Mutations in an antibody Fv against a bacterial acetyltransferase

Target, a bacterial acetyltransferase: MFDRSIRYHCVKEGELVIGSHTHVGAGTHVCARQSVLIGDNVLIAEHVTIRDQDHIFGPGLVTARSGFATAPIVIGNNVWCGAKVTVTKGVSIGDNAVIGANSVVTKDIPSEVVAAGNPAAVIREITSSNP

Starting Fv, with heavy chain (HC) and light chain (LC) each numbered sequentially: VH: QVQLQQSGADLVRPGASVKLSCTASGFTITDHVIHWVKQRPEQGLEWIGRIYPAKGFTKYAPKFQDKATLTADTSSNTAYLQLSSLTSEDTAVYYCGRDSLADSWGQGTTLTVSS VL: DIVMTQSQKLMSTSVGDRVSITCKASQILLFNVAWYQQKPGQSPKPLIYLIKFRHTGVPDRFTGSGSGTDFTLTINNVQSDDLADYFCLQHSNGRLTFGAGTKLELK

A model of the two together, with the target as the first chain:
């Protein structure tokens, strides 16, 4: 029986890559219409949403029937993505980054930093182990 | 459109220092990482380091830790590469590039170190 | 350090041919591989990112492929404008390392 708490979506042309030793927590939703690439040794906590698509909208359009814009998502190696994080289309999260719980990541996060917030912003560089 | 404009060619003497610039237009450097790369004809492309201008965080290749200093001025949307104690080995073209995918490159700055 | 090796320094071809340029990584790379074109006197131009995606404006005759440690740039129906140096690179751990390049020239 498939795990009902985790949702993986790959449409016909979409790609989902998950590296070795990567954990994806319960209630997490990964939607790959184009491409979602997740590296090795990643910790993705519970209730995270990773979605590489937006509905197309605009004047005179019915959003539900106007299709999608997509851009690949990359989550690097050894990333810790806290509970209830949202990652939007086109975002790259660099290797060894830590994303605080409840963050909304709408822009790239460089390697080896802690980021948090809505929208997520870099808080500090990771230069030593946490206290 | 997205563009990185680098400073013009420079001729310097051994032992001096030089500061090369990379000015962004069409985007704000505080939203990105800026990489610096060295190219010599027979040596290919070498990564110098990168800066995250929003916080000033830097990372260097070991070979360049004592040679290069990366800075940025967010008010002028400009990243800088300073090279110290110049030798003939520093004669090269230097490029800046945006983000880990390096999806936009500057036109390059030719540096000549000559006695 | 992850080493990117392009064992072919020079490749001779004819217009209309299909050419494959190879790049081998010193360790497994899942997706952090890109390809660049460089013509004399110019800056490198992006061709392919994340192994297989073409940058905007890159003709369909350029394709990227590979997995594990073995990566390939394929140029179908080579044009005279495609004669250049081609570099692979990897960008894991926020560090860039480059192949030494492969020069493509006419027979």
């Amino acid at each position: 029986m498939f795990d009902r708490s985790i949702r993986y979506h790959c449409v016909k042309e979409g790609e989902l890559v998950i590296g070795s030793h990567t954990h994806v927590g319960a209630g997490t939703h990964v939607c790959a219409r184009q491409s979602v690439l997740i590296g090795d040794n990643v910790l993705i906590a519970e209730h995270v949403t990773i979605r590489d698509q937006d509905h197309i909208f605009g004047p005179g359009l019915v959003t539900a029937r106007s299709g999608f814009a997509t851009a690949p998502i990359v989550i690097g190696n050894n990333v810790w993505c806290g509970a209830k994080v949202t990652v939007t289309k086109g975002v790259s999260i660099g290797d060894n980054a830590v994303i605080g719980a409840n963050s909304v990541v709408t822009k790239d996060i460089p390697s080896e930093v802690v980021a948090a917030g809505n929208p997520a912003a870099v808080i500090r560089e990771i230069t030593s182990s946490n206290p | 459109q997205v563009q990185l404009q680098q400073s013009g060619a420079d001729l310097v003497r051994p032992g001096a220092s030089v500061k090369l610039s990379c000015t962004a237009s069409g985007f704000t450097i505080t939203d990105h990482v800026i990489h610096w790369v060295k190219q010599r004809p027979e040596q290919g492309l070498e990564w110098i380091g990168r800066i995250y201008p929003a916080k000033g965080f830097t990372k260097y290749a070991p070979k360049f830790q004592d040679k290069a200093t990366l800075t940025a001025d967010t008010s002028s949307n400009t990243a800088y590469l300073q090279l110290s104690s110049l030798t003939s080995e520093d004669t090269a073209v230097y490029y800046c590039g945006r983000d880990s995918l390096a999806d936009s490159w500057g036109q390059g700055t030719t540096l000549t170190v000559s006695s | 350090d992850i080493v990117m090796t392009q064992s072919q320094k020079l490749m001779s071809t004819s217009v209309g041919d299909r050419v494959s340029i190879t790049c081998k990584a010193s360790q497994i790379l899942l997706f952090n591989v890109a390809w660049y074109q460089q013509k004399p006197g110019q800056s490198p131009k992006p061709l392919i990112y994340l192994i297989k995606f073409r940058h905007t404006g890159v003709p369909d005759r350029f394709t990227g492929s590979g997995s594990g440690t073995d990566f390939t740039l394929t140029i179908n129906n080579v044009q005279s404008d495609d004669l250049a140096d081609y570099f692979c690179l990897q960008h894991s751990n926020g560090r860039l390392t480059f192949g030494a390049g492969t020069k493509l020239e006419l027979k």

All structures and binding outcomes here were predicted from models of the antibody with its target, and none was measured.

1. LC His91 was mutated to Asn and LC Asn93 to Gln, both in CDR-L3. His91 had no lasting contact with the target, while Asn93 lay against target Asp95 and formed a backbone hydrogen bond with it. The mutant ranked better than the starting design and became the parent sequence. Gln93 kept the same interactions with Asp95, and Asn91 made no steady contact, so the interface did not explain the gain. An indirect effect on the shape of the loop was possible.

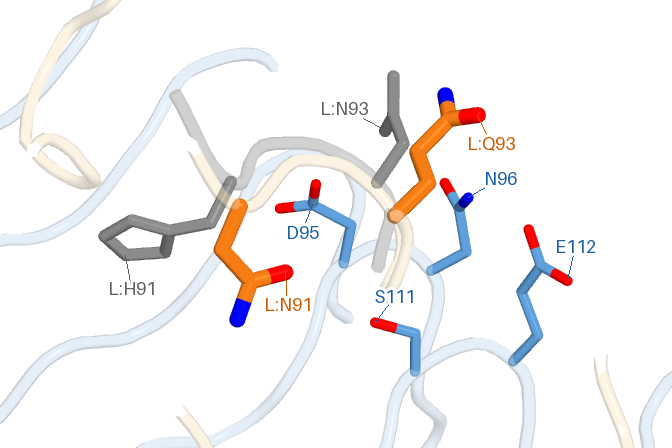
LC Asn93 to Gln and LC His91 to Asn near target Asp95, Asn96, Ser111 and Glu112, with old side chains in gray, new ones in orange and target residues in blue. Here and below, any dashes link polar atoms that lie close in one sampled model; the discussion ignores those that don't recur across predictions.

2. LC Phe31 (CDR-L1) was changed to Thr and LC Phe53 (CDR-L2) to Asn. Phe31 had covered target Leu37, Ile38, Gly39 and Val74, and Phe53 had rested on Gln34, Ser35 and Pro72. Predicted binding was much weaker, and the parent sequence was kept. Thr31 reached only Leu37, and Asn53 just grazed Gln34, although LC Tyr49 settled against Pro72. The small polar side chains probably left exposed much of the largely nonpolar surface that the rings had buried.

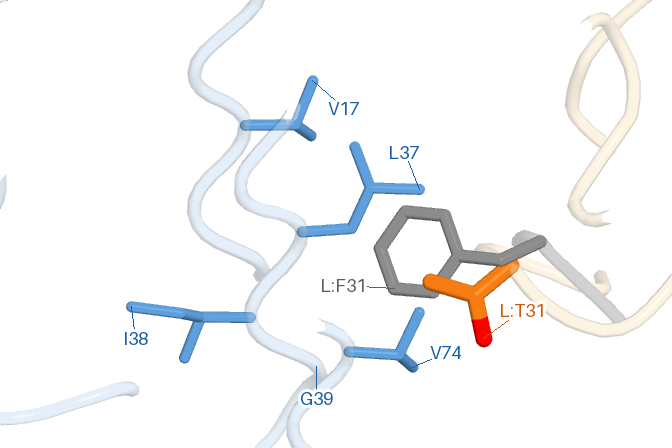
LC Phe31 to Thr, with target Val17, Leu37, Ile38, Gly39 and Val74.

3. This mutant combined HC Lys59 to Asp (CDR-H2) with LC Leu50 to Gly (CDR-L2). Lys59 had formed a salt bridge with target Glu112, and Leu50 had nestled among target Leu37, Pro72 and Val74. The pair was predicted to destabilize the complex severely and was dropped. The model gave no reliable placement of the antibody, so new contacts could not be read. On chemical grounds, Asp would bring a negative charge toward Glu112, and Gly would remove a hydrophobic side chain from a hydrophobic patch.

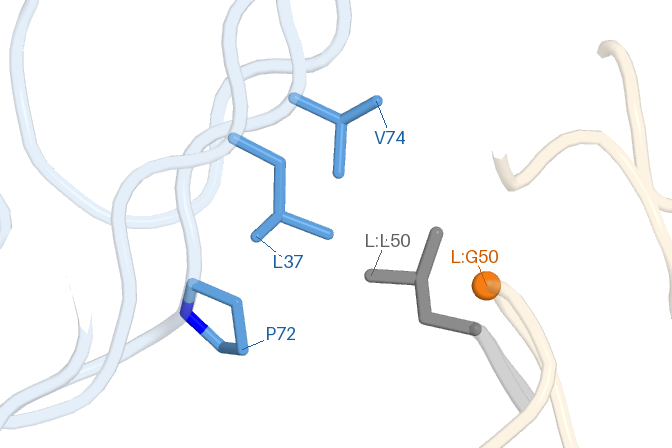
LC Leu50 to Gly, with target Leu37, Pro72 and Val74.

4. LC Tyr49, a framework residue that only brushed target Pro72, was mutated to Lys, and LC Gln93 was returned to Asn. Gln93 had lain against target Asp95, with a backbone hydrogen bond to it. These mutations were expected to enhance affinity, and both entered the parent sequence. Lys49 had no consistent target contact. Asn93 kept the Asp95 interactions, leaned on Glu112 and hydrogen-bonded to Asn96 and Glu112. This polar network was a plausible source of the gain, though its effect was not isolated. Asn93 had lacked the extra bonds in the starting design, so they may have depended on its surroundings, which now included LC Asn91.

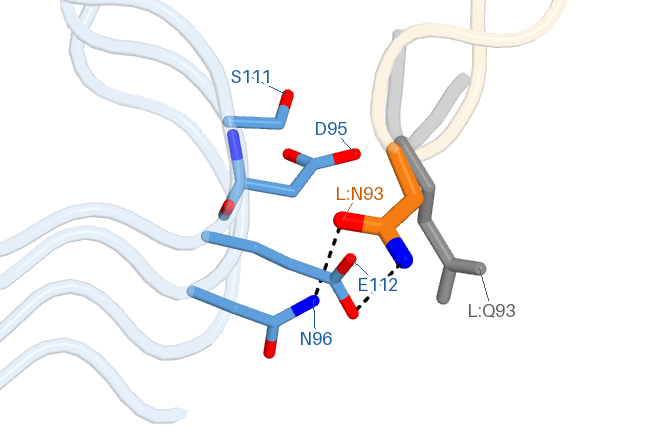
LC Gln93 to Asn, with target Asp95, Asn96, Ser111 and Glu112.

5. LC Leu50 was changed to Met and LC Gly94 (CDR-L3) to Lys. Leu50 had contacted target Leu37, Pro72 and Val74, and Gly94 had made a backbone hydrogen bond with Ser111. The mutant ranked far worse and was set aside. Met50 held Pro72 and Val74 but not Leu37. Lys94 formed a salt bridge with Glu112, but the bond to Ser111 disappeared, and neighboring LC Asn93 lost its packing against Asp95 and its bond to Asn96. HC Val33 gained target Pro110 while HC Phe57 lost Val113. A long side chain in place of Gly may have displaced CDR-L3 at a cost the new salt bridge could not repay.

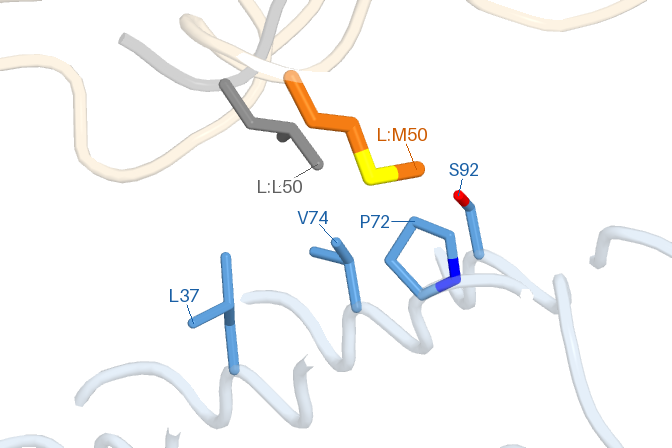
LC Leu50 to Met, with target Leu37, Pro72, Val74 and Ser92.

6. HC Lys55 (CDR-H2) was mutated to Asp and HC Asp99 (CDR-H3) to Thr. Lys55 had lain along target Val122, and Asp99 had sat near the like charge of target Asp108. The mutations were predicted to diminish binding sharply, leaving the parent sequence in place. No dependable bound arrangement emerged. Asp lacks the long aliphatic stem with which Lys can cover a valine, which may have mattered, but the two mutations could not be judged separately.

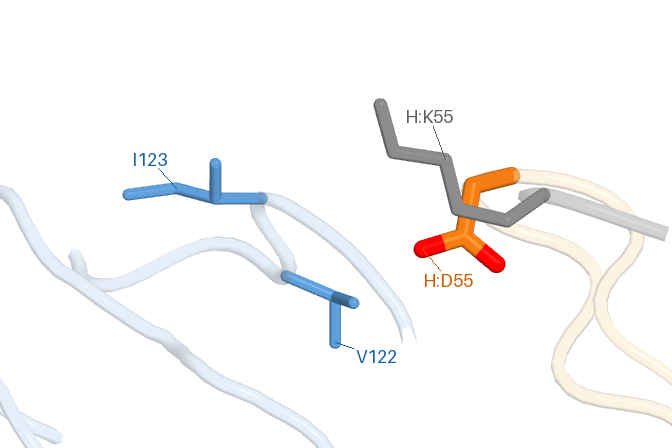
HC Lys55 to Asp, with target Val122 and Ile123.

7. The next mutant carried HC Arg50 to Phe (CDR-H2) and LC Leu30 to Ile (CDR-L1). Arg50 had made only glancing contact with target Ser111, and Leu30 had rested against target Gly39. Affinity was expected to be greatly reduced, and neither mutation was kept. Phe50 found no steady partner on the target, while Ile30 contacted Gly39 and also Asp40. These small differences did not account for so large a drop. Arg50 may have supported its own loop or offered a useful positive charge near an acidic surface.

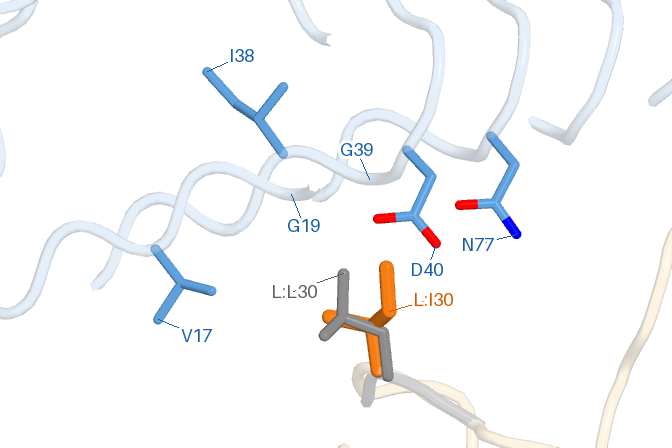
LC Leu30 to Ile, with target Val17, Gly19, Ile38, Gly39, Asp40 and Asn77.

8. HC Lys59 to Asp was paired this time with LC Leu50 to Trp. In the parent sequence, Lys59 was salt-bridged to target Glu112 and Leu50 touched Leu37, Pro72 and Val74. Predicted binding was far weaker, so the mutant was discarded. Asp59 made no lasting contact, and Trp50 met Leu37 and Val74 but missed Pro72. LC Asn93 no longer lay against Asp95, though HC Val33 picked up Pro110. The charge reversal shared with mutant 3 was a likely contributor. However, Gly, Met and Trp at LC position 50 had all appeared in much poorer mutants, so the particular shape of Leu may also have counted.

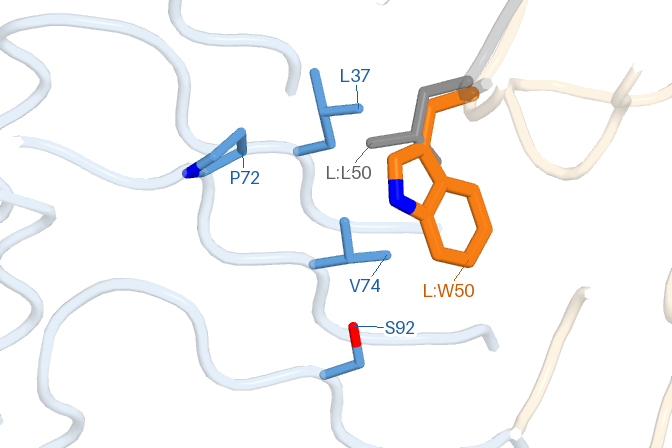
LC Leu50 to Trp, with target Leu37, Pro72, Val74 and Ser92.

9. HC Tyr52 (CDR-H2) was mutated to His and LC Phe31 to Gly. Tyr52 had spanned target Pro110 and Val122, and Phe31 had covered Leu37, Ile38, Gly39 and Val74. This combination was predicted to destabilize the complex strongly and was not carried forward. His52 retained only Val122, and Gly31 scarcely reached Leu37. HC Lys55 lost Val122, HC Phe57 lost Val113, and LC Asn93 lost its backbone bond to Asp95. New contacts from HC Arg50 to Glu125 (a salt bridge) and from LC Leu30 to Leu37 evidently did not compensate. Reduced nonpolar burial by both chains was the likely cause.

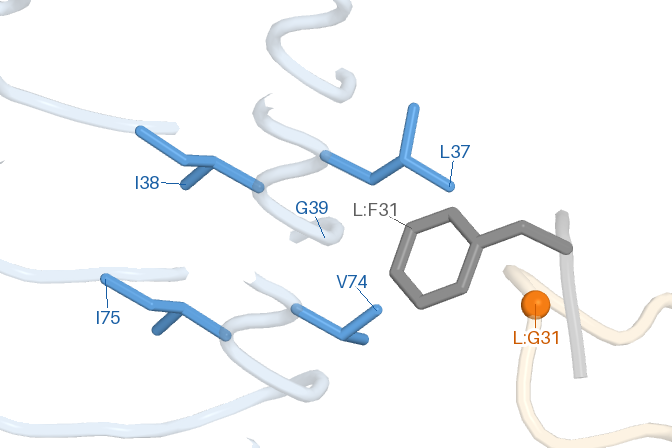
LC Phe31 to Gly, with target Leu37, Ile38, Gly39, Val74 and Ile75.

10. LC Phe31 was changed to Tyr and LC Asn93 to Phe. Phe31 had lain over target Leu37, Ile38, Gly39 and Val74, while Asn93 had engaged Asp95 and hydrogen-bonded to Asn96 and Glu112. The mutant ranked worse, and the parent sequence stood. Tyr31 kept Leu37 and Val74 and hydrogen-bonded to Asp95, but left Ile38 and Gly39. Phe93 preserved the backbone bond to Asp95 and lay against Asp95 and Asn96, without the hydrogen bonds to Asn96 and Glu112. The hydroxyl may have drawn the Tyr31 ring away from its seat, and Phe93 could not replace the hydrogen bonding of an amide.

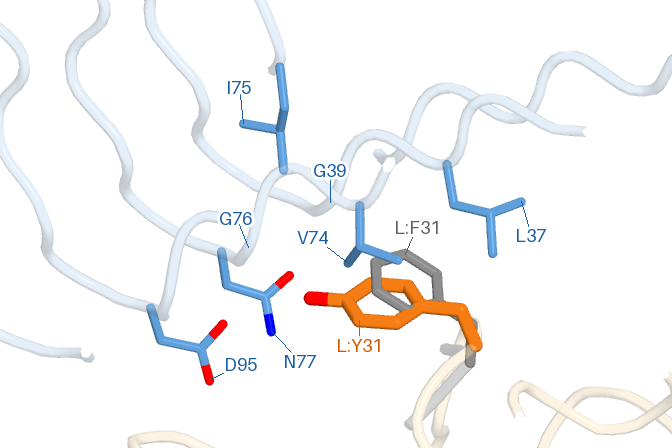
LC Phe31 to Tyr, with target Leu37, Gly39, Val74, Ile75, Gly76, Asn77 and Asp95.

11. In CDR-L3, LC Ser92 was mutated to Arg and LC Asn93 to Tyr. Ser92 had only skimmed target Asp95, whereas Asn93 had been bonded to Asp95, Asn96 and Glu112. The mutations were expected to reduce affinity and were not retained. Arg92 came lightly against Asn77 and Asp95 without forming a salt bridge. Tyr93 behaved like Phe93, keeping the backbone bond and contacting Asp95 and Asn96 but giving up the other hydrogen bonds. Both results suggested that this polar site suited a compact amide more than a ring.

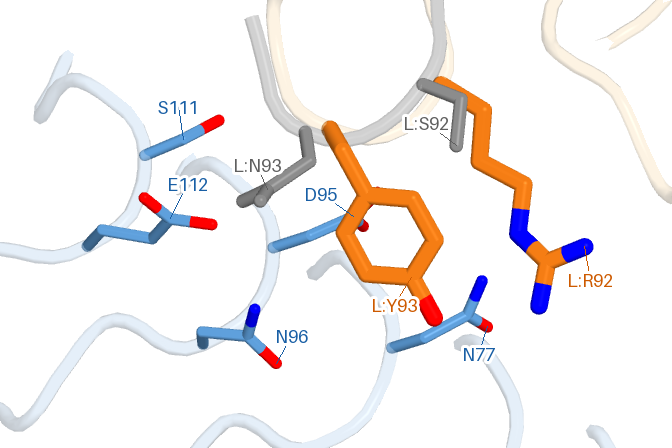
LC Asn93 to Tyr and LC Ser92 to Arg, with target Asn77, Asp95, Asn96, Ser111 and Glu112.

12. HC Lys55 was changed to Gln and LC Leu30 to Pro. The old side chains had rested on target Val122 and Gly39, respectively. Binding was predicted to diminish greatly, and the parent sequence was unchanged. Gln55 traded packing for a hydrogen bond to the Val122 backbone, and Pro30 left Gly39 for a faint contact with Asn77. LC Asn93 lost its hold on Asp95, and HC Phe57 lost Val113. Meanwhile HC Val33, Arg50 and Tyr52 gained target Pro110, Glu125 and Val113, respectively. Such scattered changes suggested a shift of the whole Fv, perhaps because proline reshaped CDR-L1.

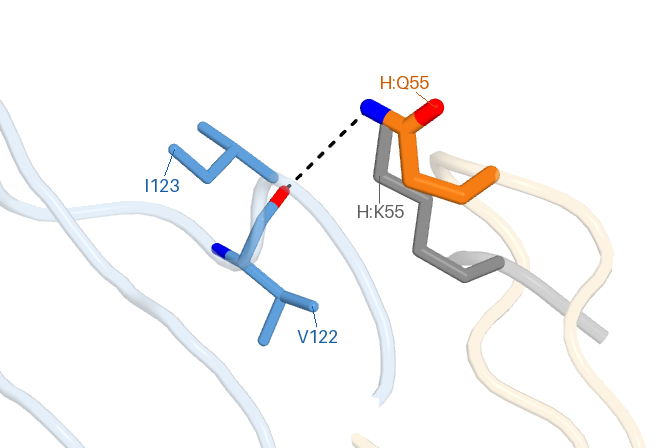
HC Lys55 to Gln, with target Val122 and Ile123.

13. HC Tyr52 was mutated to Phe and HC Asp99 to Ser. Tyr52 had contacted target Pro110 and Val122, and Asp99 had been close to the similarly charged Asp108. Predicted binding was about the same, so the parent sequence was retained. Phe52 reproduced the contacts of Tyr, suggesting that the ring mattered more than its hydroxyl. Ser99 made no persistent contact, and removing the apparent repulsion brought no evident benefit in this pairing.

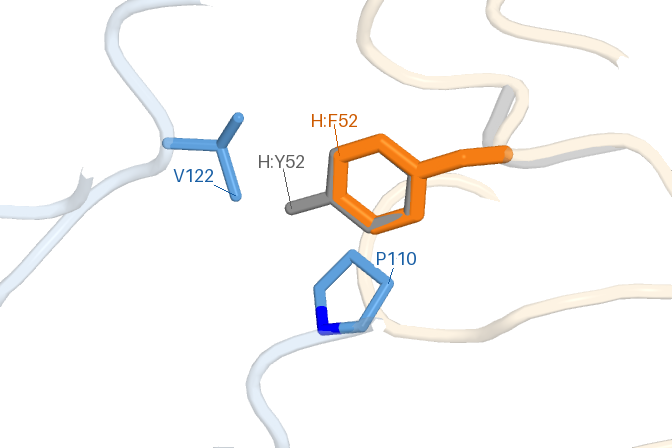
HC Tyr52 to Phe, with target Pro110 and Val122.

14. HC Ala102 (CDR-H3) was changed to Leu, and LC Lys49 was returned to Tyr. Neither old residue had a steady contact with the target. The pair was predicted to stabilize the complex, and this mutant became the parent sequence. Leu102 did not engage the target, and Tyr49 again only brushed Pro72. LC Phe31 exchanged Val74 for Val17, and HC Phe57 lost Val113. The contacts offered no clear explanation, although Leu102 might have improved packing within the Fv and so steadied the binding loops.

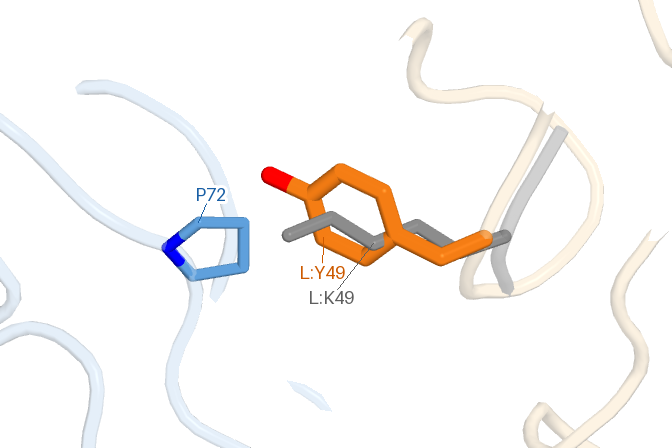
LC Lys49 to Tyr, with target Pro72.

15. HC Lys55 and LC Phe31 were both mutated to Leu. Lys55 had lain along target Val122, and Phe31 now covered Val17, Leu37, Ile38 and Gly39. The mutant ranked much worse and was not adopted. Leu55 contacted Val122 and Ile123, while Leu31 touched only Leu37 and Val74. LC Asn93 lost its interactions with Asp95 and its bond to Asn96. Like Thr, Gly and Tyr before it, Leu31 missed Ile38 and Gly39, suggesting that hydrophobicity alone could not replace the fit of Phe. Since Asp, Gln and Leu at HC position 55 all accompanied large losses, the charge or reach of Lys may have mattered too.

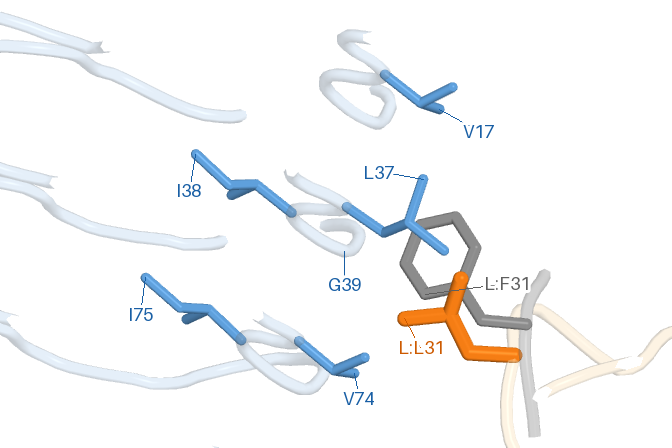
LC Phe31 to Leu, with target Val17, Leu37, Ile38, Gly39, Val74 and Ile75.

The best design overall was mutant 14: VH: QVQLQQSGADLVRPGASVKLSCTASGFTITDHVIHWVKQRPEQGLEWIGRIYPAKGFTKYAPKFQDKATLTADTSSNTAYLQLSSLTSEDTAVYYCGRDSLLDSWGQGTTLTVSS VL: DIVMTQSQKLMSTSVGDRVSITCKASQILLFNVAWYQQKPGQSPKPLIYLIKFRHTGVPDRFTGSGSGTDFTLTINNVQSDDLADYFCLQNSNGRLTFGAGTKLELK

It ranked far better than the starting design, and its interface was modeled with confidence. After the reversions at LC positions 49 and 93, it differed from the start only by LC His91 to Asn and HC Ala102 to Leu. Neither residue made steady contact with the target, so their joint benefit was presumably indirect.

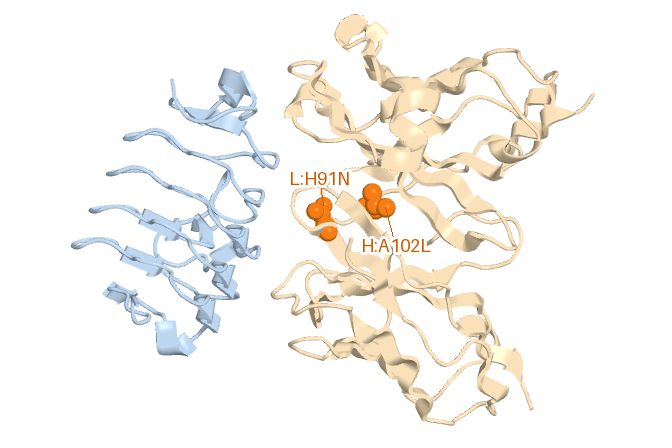
The whole final complex, with the target in pale blue, the antibody in pale orange and side chains that differ from the start as orange spheres.

Because mutations came in pairs, preferences at single positions remained inferences. On the light chain, the predictions favored nonpolar side chains of the existing shapes: Phe31 over target Val17 and Leu37 to Gly39, Leu30 at Gly39, Leu50 at Pro72 and Val74, and Phe53 at Gln34, Ser35 and Pro72. In CDR-L3 they favored the short amide of Asn93 among target Asp95, Asn96 and Glu112, followed by Gly94, whose backbone bonded to Ser111.

On the heavy chain, the predictions favored Tyr or Phe at position 52 over target Pro110 and Val122, Lys55 along Val122, Lys59 opposite Glu112, and retention of Arg50. HC Phe57 against target Val122, Arg124 and Glu125 was never varied, nor were the salt bridges from HC Asp31 to target Lys107 and from LC Lys52 to target Glu15. The models argued against shrinking the aromatic contacts, placing an acid opposite Glu112, putting bulky residues at LC positions 93 and 94, or giving up close packing for a new hydrogen bond or salt bridge.